Designing a nanobody against coenzyme PQQ synthesis D

How does a binder cover a surface where greasy side chains lie among charged and polar ones? Burying hydrocarbon is generally favorable, but every polar group taken out of water needs a new partner, and the binder's loops must meet both demands without strain. That is the problem posed by this target, coenzyme PQQ synthesis D from Intrasporangium.

Target sequence: MSEVVVRAVEAVDELVVDGEGVVLLGDASGGRVVRLSPLGLAVRSLTRDGMPLGALGAHLAAEFGVPEDGDLEGAVRAVVDDLAAQGLVEVEPEGGGA

Starting nanobody (VHH): QVQLVESGGGLVQAGGSLRLSCAASGRTSSIKLMGWFRQAPGKERESVAAIDLIFGSTHYADSVKGRFTISRDNSKNTVYLQMNSLKPEDTAVYYCAAGRSLGWIEEDDYDYWGQGTQVTVSS

This is the structural model for those sequences.
């Protein structure tokens, strides 16, 4: 499988309150407010225009360090999957397209 | 199915240090997230620090950043909160919390809670 692309879900509104991010996400049934950690903010910022999973992992390792067990790829996948489950990012198959 | 026991609280002078511990027991293999919260008298409980047990990524409230450090034992059954340069405003009951899914800093992200340990910082 080609490398997947991670892309931040577009927010209805986004602001910083006392050093924390607050994101308003919308859908057909209304909006919800999500408070973001530094990790969540970093992932959304890095993936605003889409970012391959490998490149995302390199940026996260530079900012937050390599995981204790040394499995950077597994850790990045787990974080992305969790954020996707919260509706904060989307994972696009086959980042390279054609 | 998971029990959390905090320890290490107490009375300390301003500028001092304390190290809190949180030992998890029971079905701990299901835990993906651990964190510390605190509640001062008359205030809402707030997140202090969190660590995901997958990536090892950490979070700190702005009010404690640079002074507090969250870490975990190699066994992954115990997390610690090292509190340095303590101030009177750090006085609170500190709670350990654990979650089965990755969340982050919201109380609803955590499924299990300890009983709390008192930290009192005198001037």
């Amino acid at each position: 499988m080609s490398e997947v692309v991670v892309r931040a879900v577009e927010a209805v509104d986004e602001l910083v309150v006392d050093g924390e991010g607050v994101v308003l996400l919308g859908d057909a049934s209304g909006g919800r407010v999500v408070r973001l950690s530094p990790l969540g903010l970093a992932v959304r910022s890095l993936t605003r225009d889409g970012m391959p999973l490998g490149a995302l992992g390199a940026h996260l390792a530079a900012e937050f360090g390599v995981p204790e067990d040394g499995d950077l790829e597994g850790a990045v996948r787990a974080v992305v999957d969790d954020l996707a489950a919260q509706g904060l990012v989307e994972v696009e198959p086959e980042g390279g397209g054609a | 199915q998971v029990q959390l026991v905090e320890s290490g609280g107490g009375l300390v002078q301003a500028g001092g240090s304390l190290r809190l511990s949180c030992a998890a027991s029971g079905r701990t293999s299901s835990i993906k997230l651990m964190g510390w919260f605190r509640q001062a008298p008359g205030k809402e409980r707030e997140s202090v620090a969190a660590i995901d047990l997958i990536f090892g990524s950490t979070h700190y409230a702005d009010s404690v950043k640079g002074r507090f450090t969250i870490s975990r034992d190699n066994s992954k059954n115990t997390v610690y909160l090292q509190m340095n340069s303590l101030k009177p405003e750090d006085t609170a009951v500190y709670y350990c919390a654990a979650g089965r899914s990755l969340g982050w800093i919201e109380e609803d992200d955590y499924d299990y809670w300890g009983q709390g340990t008192q930290v009192t910082v005198s001037s």

All structures here are predicted, and each outcome comes from comparing computed interfaces, with nothing measured. Residues are numbered sequentially along each chain, without an antibody numbering scheme. Every swap is in the binder, and each variant is built on and compared with the working design, the best so far. At the outset this is the starting nanobody, which has no reliable predicted placement on the target.

1. What happens with Glu106→Gly, which removes a charged side chain from CDR3? The variant ranks far better and becomes the working design. The nanobody now settles into a definite position, yet Gly106 only grazes the target's Arg35, so its own contacts do not explain the gain. Glycine allows backbone angles that other residues resist, which may help the loop fit in this particular sequence.

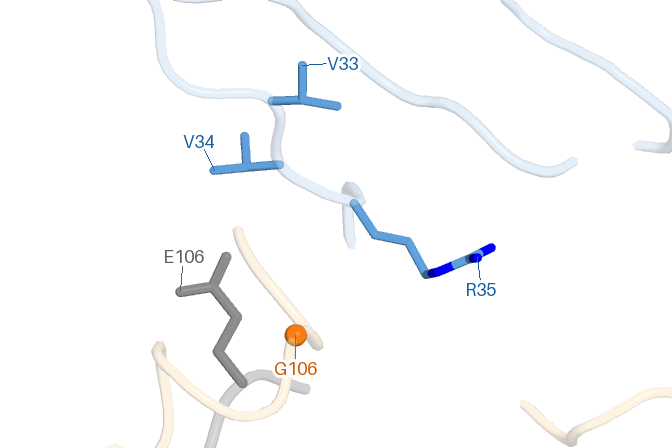
Glu106→Gly near the target's Val33, Val34 and Arg35, with the old side chain gray, the new one orange and target residues blue. In every panel, a dashed line is a polar contact in that particular model; a bond that most other predictions lack is treated as absent in the text.

2. How does Leu102→Glu, which adds a charge to CDR3, fare? It is strongly disfavored by the calculation, and the nanobody can no longer be placed reliably. In the working design, Leu102 rests against the target's Leu39, Val79 and Asp82, while its backbone hydrogen-bonds to Ser37 and Asp82. Glutamate would bring a negative charge between greasy side chains and next to another acid, a likely reason for the loss.

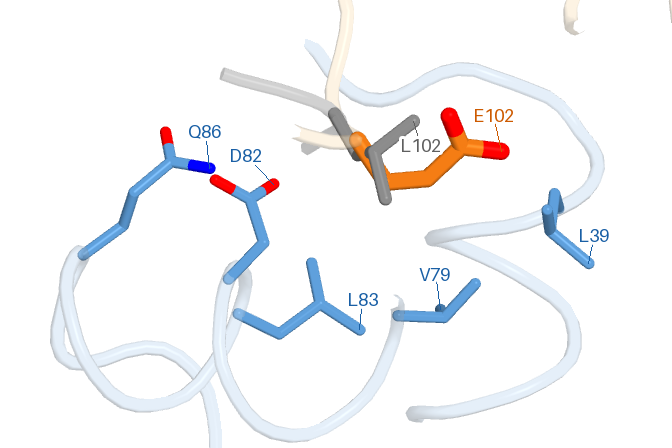
Leu102→Glu with the target's Leu39, Val79, Asp82, Leu83 and Gln86.

3. What about Ser101→Asn, one residue earlier in the loop? The ranking is about level, and serine stays. Either side chain leans on the target's Gln86. The binder's Trp104 gains contact with Gln86 but leaves the target's Val23, Gly103 loses its backbone hydrogen bond to Gln86, and the binder's Lys32 parts from Asp82. The position seems to tolerate a somewhat larger polar group without profiting from it.

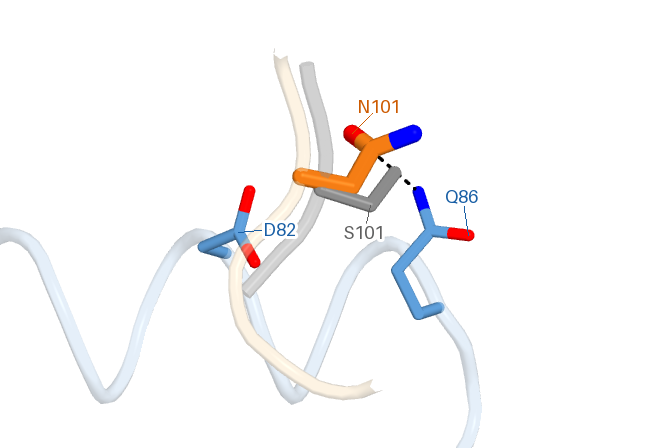
Ser101→Asn beside the target's Asp82 and Gln86.

4. Where does Ser101→Leu/Gly103→Asn, enlarging two CDR3 residues together, leave us? This variant ranks far worse and is dropped. The binder shifts on the target: Leu101 meets Leu39 and Val79, where serine met Gln86, and Asn103 lies against Arg35. Gone are Gly103's hydrogen bonds to the target's Ser37 backbone and to Gln86, along with the binder's Lys32 and Asp52 contacts. The added bulk may push the loop out of register, though neither swap can be blamed alone.

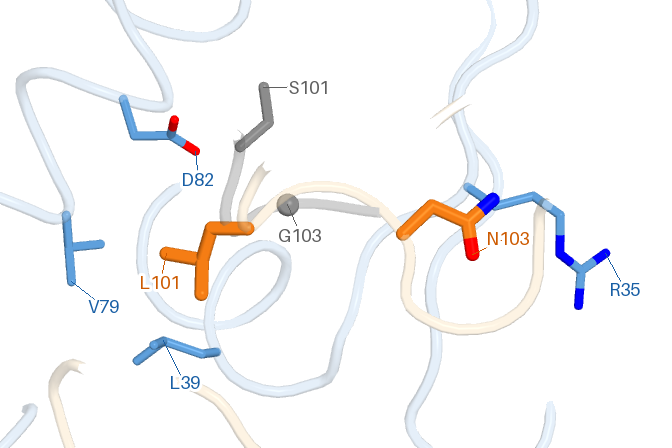
Ser101→Leu/Gly103→Asn with the target's Arg35, Leu39, Val79 and Asp82, the old binder laid onto the new pose.

5. And Leu102→Asn, polar but uncharged? The calculation disfavors it heavily, giving no dependable binding position, so leucine remains. Asparagine is close to leucine in size and could in principle make the same backbone hydrogen bonds. Charge repulsion therefore cannot be the whole story at this position: the target's Leu39 and Val79 probably need a nonpolar partner.

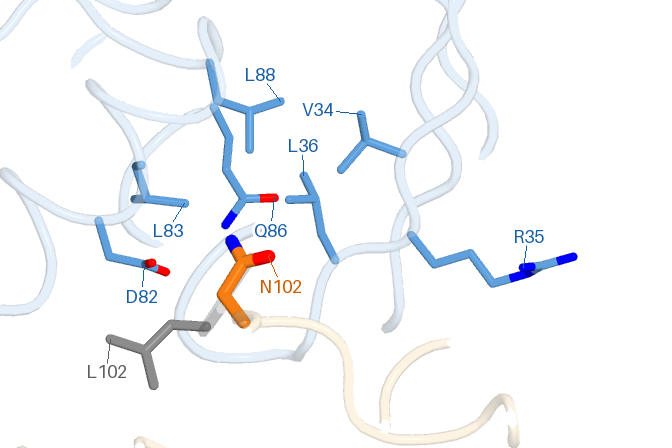
Leu102→Asn with target residues including Leu36, Asp82, Leu83 and Gln86.

6. What follows from Ile105→Val, which trims one carbon from a CDR3 side chain? The variant ranks far worse, its placement becomes uncertain, and it is set aside. Ile105 forms a backbone-to-backbone hydrogen bond with the target's Arg35 and lays its side chain over Arg35 and Ser37. Its extra reach may shield that bond from water, although the contacts hardly account for so large an effect.

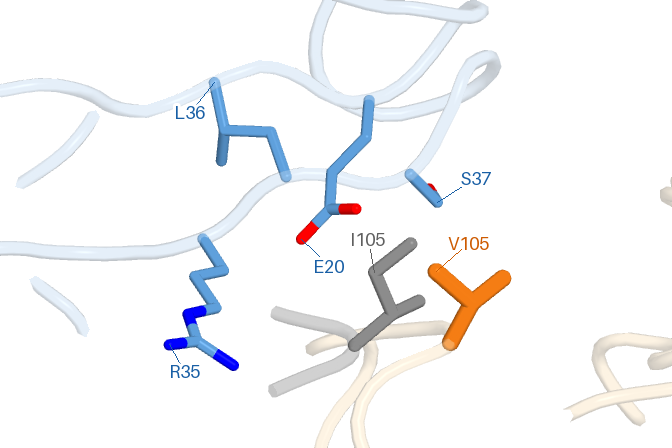
Ile105→Val with the target's Glu20, Arg35, Leu36 and Ser37.

7. Turning to CDR2, how does Phe55→Ile compare? It ranks far below the working design, with no trustworthy arrangement of the complex. Phe55 sits in a hydrophobic pocket formed by the target's Leu39, Leu60, Phe64, Pro67, Leu72, Ala75 and Val79. Isoleucine is greasy too, but it is shorter and branches near the backbone, so it presumably cannot span the same space.

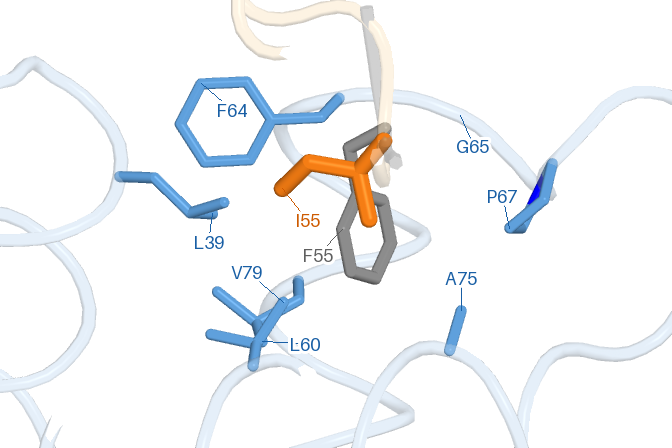
Phe55→Ile, laid onto the earlier design's pose, with target residues including Leu39, Leu60, Phe64 and Val79.

8. What does Asp52→Trp/Leu102→Ile, changing both CDR2 and CDR3, do? The pair is strongly disfavored and discarded, and the prediction settles on no clear position. The binder's Asp52 and Leu102 both touch the target's Leu39 in the working design. Tryptophan could crowd that shared spot, and isoleucine's earlier branch could disturb the backbone hydrogen bonds to Ser37 and Asp82. Either might be responsible.

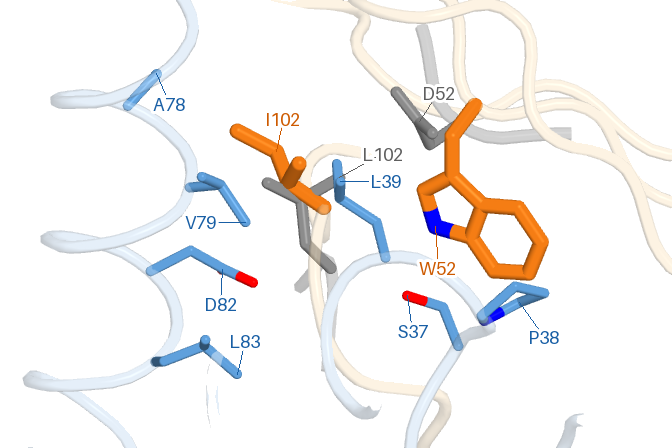
Asp52→Trp/Leu102→Ile with target residues including Ser37, Pro38, Leu39, Val79 and Asp82.

9. How does Phe55→Met, offering a long, flexible side chain, come out? It ranks far worse, again without a reliable placement, and phenylalanine is kept. Methionine has more reach than isoleucine but lacks a broad, rigid face to set against the target's Leu60, Phe64 and Pro67. Together the two variants suggest that this pocket wants an aromatic ring.

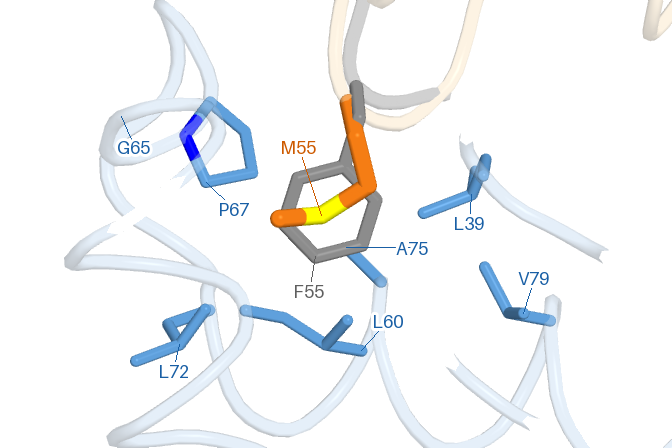
Phe55→Met with target residues including Leu39, Leu60, Pro67, Leu72 and Val79.

10. What is the result of Ser57→Ala/Trp104→Tyr, in CDR2 and CDR3? The variant ranks better, and both swaps enter the working design. Ala57 keeps serine's contact with the target's Phe64, now without a hydroxyl. Tyr104 gives up tryptophan's reach to the target's Val23 and Leu25, keeps Val34, Leu36 and Leu88, and lies against Gln86, hydrogen-bonding to its backbone.  Gly103 gains a further backbone hydrogen bond to Ser37, and Ile105 reaches Leu36. The smaller ring may let the loop seat more closely, but this comparison cannot divide the credit.

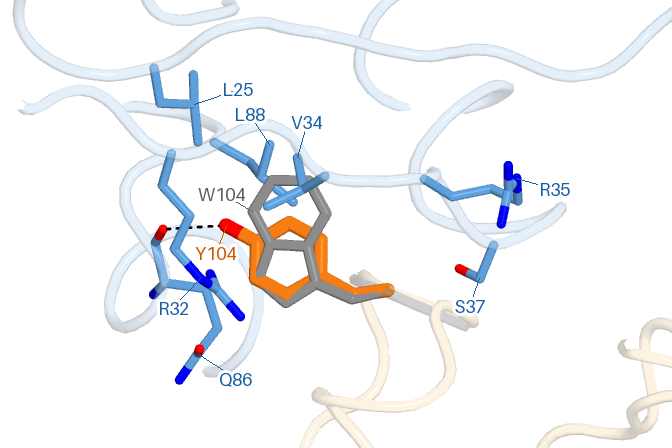
Trp104→Tyr with target residues including Leu25, Val34, Gln86 and Leu88.

11. With those swaps in place, what does Phe55→Ile do now? Once more it ranks far worse and is rejected, the nanobody's position being unresolved. The changes at 57 and 104 evidently do not make up for taking the ring away from the target's Leu39, Leu60, Phe64 and their neighbors.

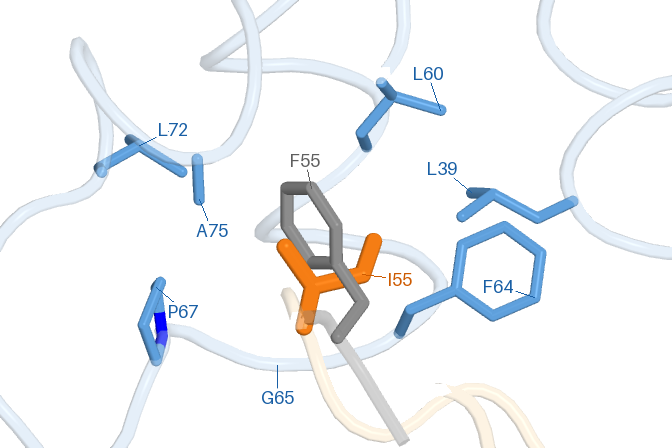
Phe55→Ile with target residues including Leu39, Leu60, Phe64, Pro67 and Leu72.

12. What comes of Gly103→Ala, a single added methyl in CDR3? It is favored by the calculation and joins the working design. Ala103 preserves the backbone hydrogen bonds to the target's Ser37 and adds contact with Gln86. The binder's Ser101 now hydrogen-bonds to Asp82 and Phe55 reaches Val76, while Tyr104 loses its bond to the Gln86 backbone and Ile105 leaves Leu36. A methyl plausibly fills a small gap and steadies the loop without displacing it.

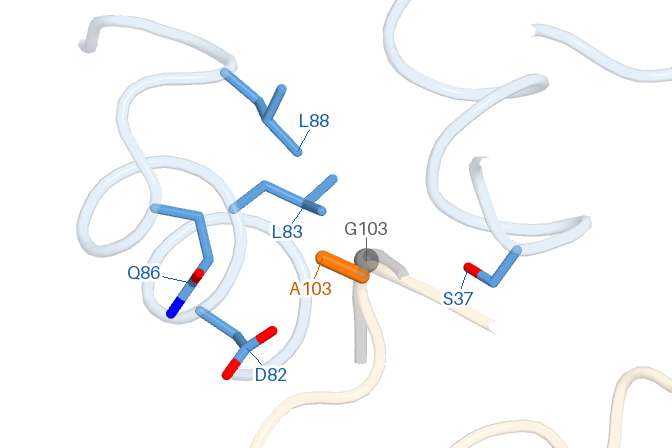
Gly103→Ala with the target's Ser37, Asp82, Leu83, Gln86 and Leu88.

13. How does Phe55→Tyr/Leu102→Phe, with a ring at each position, rank? There is little difference, and the working design stands. Tyr55 occupies the same pocket, though without touching the target's Leu72 and Val76, and Phe102 reproduces leucine's contacts and backbone bonds. Small gains for Ala103 and Ile105 come with the loss of the binder's Lys32 salt bridge to Asp82 and of Ile54's contact with Ala78. The result fits a need for a ring at 55 and a hydrophobic group at 102, though the swaps could offset each other.

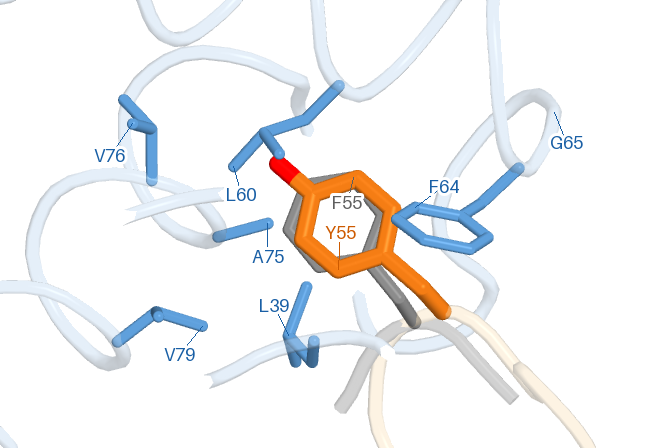
Phe55→Tyr with target residues including Leu39, Leu60, Phe64, Val76 and Val79.

14. What is the effect of Ala57→Trp, a big increase in size in CDR2? The variant ranks worse, so alanine stays. Trp57 touches the target's Pro38 as well as Phe64, but the binder's Phe55 loses Phe64 and Val76, and Asp52 loses Leu39. The new ring appears to gain surface at the rim while loosening the fit in the pocket.

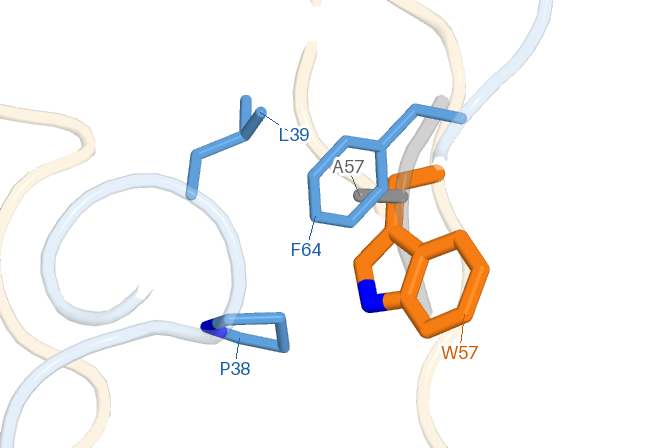
Ala57→Trp with the target's Pro38, Leu39 and Phe64.

15. What if Gly106→Glu restores the original residue? The ranking is essentially unchanged, and glycine is retained. Glu106 touches the target's Val34 and Arg35, forming a salt bridge with Arg35 and a hydrogen bond to its backbone. Meanwhile the binder's Lys32 and Leu102 lose their side-chain contacts with Asp82, and its Asp62 approaches the like-charged Glu20 of the target. These changes may cancel. Glycine's large early advantage thus seems to depend on the surrounding sequence.

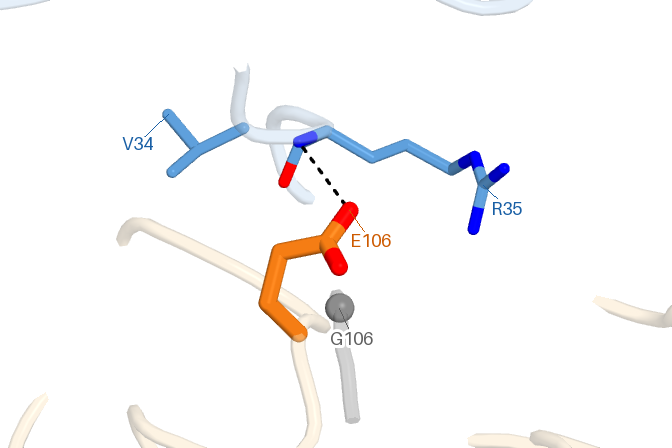
Gly106→Glu beside the target's Val34 and Arg35.

16. And Tyr104→Trp, another return to a starting residue? This is disfavored by the calculation, and tyrosine stays. Tryptophan keeps the contacts with the target's Val34, Leu36, Gln86 and Leu88, and even adds Leu25 and a hydrogen bond to Gln86, so the contacts do not explain the decline. Made alone, the swap does show that tyrosine is preferred in this design, perhaps because the smaller ring fits more easily.

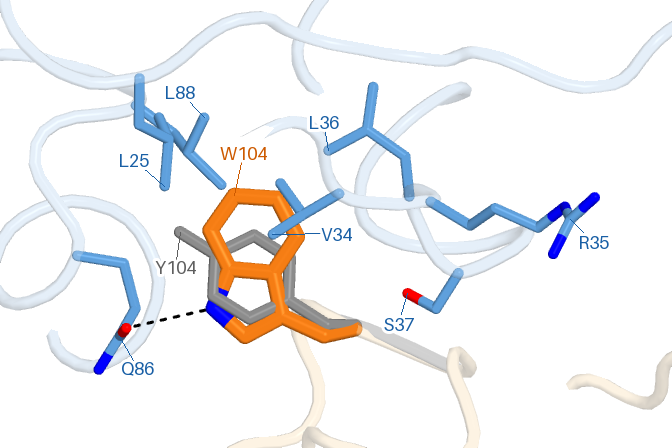
Tyr104→Trp with target residues including Leu25, Val34, Leu36, Gln86 and Leu88.

17. How does Ser101→Leu/Ile105→Thr, making one CDR3 position greasier and another more polar, turn out? It ranks far worse and is not kept. Leu101 still touches the target's Gln86 but cannot make serine's hydrogen bond to Asp82. Thr105 keeps the backbone bond to Arg35 and the contact with Ser37, yet no longer covers Arg35. In CDR2, Ile54 and Phe55 slip from the target's Ala78 and Val76. Either swap could be costly, and the shortening at 105 echoes the valine variant.

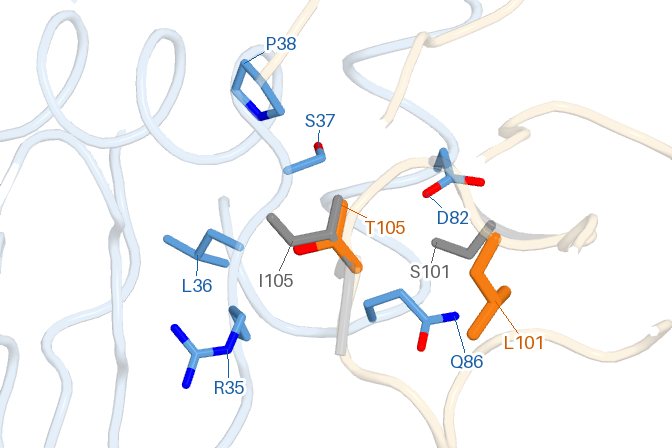
Ser101→Leu/Ile105→Thr with target residues including Arg35, Ser37, Asp82 and Gln86.

The best design overall is variant 12, carrying Ser57→Ala/Gly103→Ala/Trp104→Tyr/Glu106→Gly. It ranks far better than the starting nanobody and has a confidently predicted interface, although whether it really binds is unknown.

Final sequence: QVQLVESGGGLVQAGGSLRLSCAASGRTSSIKLMGWFRQAPGKERESVAAIDLIFGATHYADSVKGRFTISRDNSKNTVYLQMNSLKPEDTAVYYCAAGRSLAYIGEDDYDYWGQGTQVTVSS

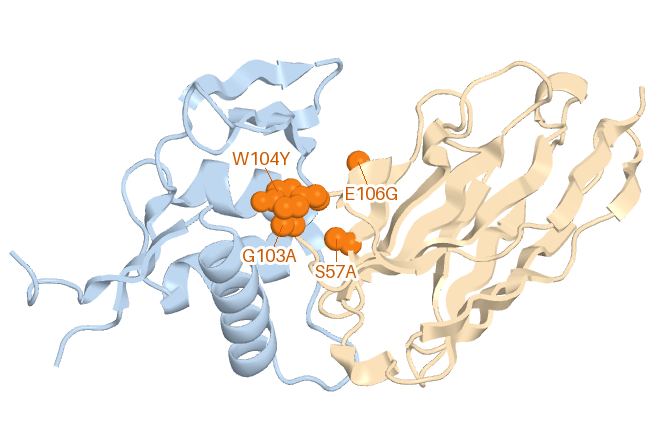
The final complex, with the target pale blue, the binder pale orange and the side chains that differ from the start as orange spheres.

So what does this target want from a binder? The predictions favor an aromatic ring at binder position 55, in the pocket around the target's Leu39, Leu60, Phe64 and Val79, with a small residue nearby at 57. They favor leucine or a comparable hydrophobic group at 102, and a CDR3 backbone that hydrogen-bonds to the target's Arg35, Ser37 and Asp82. Along that loop they prefer a small polar residue at 101, alanine at 103, tyrosine at 104 and isoleucine at 105, while 106 accepts glycine or glutamate once the rest is in place. The modelled interface also pairs the binder's Lys32, His59 and Asp109 with the target's Asp82, Glu20 and Arg32, respectively, though none of those binder positions is varied here.

The predictions argue against aliphatic replacements at 55, polar side chains at 102, shortening at 105 and bulk at 57. Leucine at 101, asparagine at 103, tryptophan at 52 and isoleucine at 102 are suspect, but appear only in paired swaps. Above all, the calculation favors side chains that fit without disturbing their neighbors, and extra contacts alone do not earn a better rank.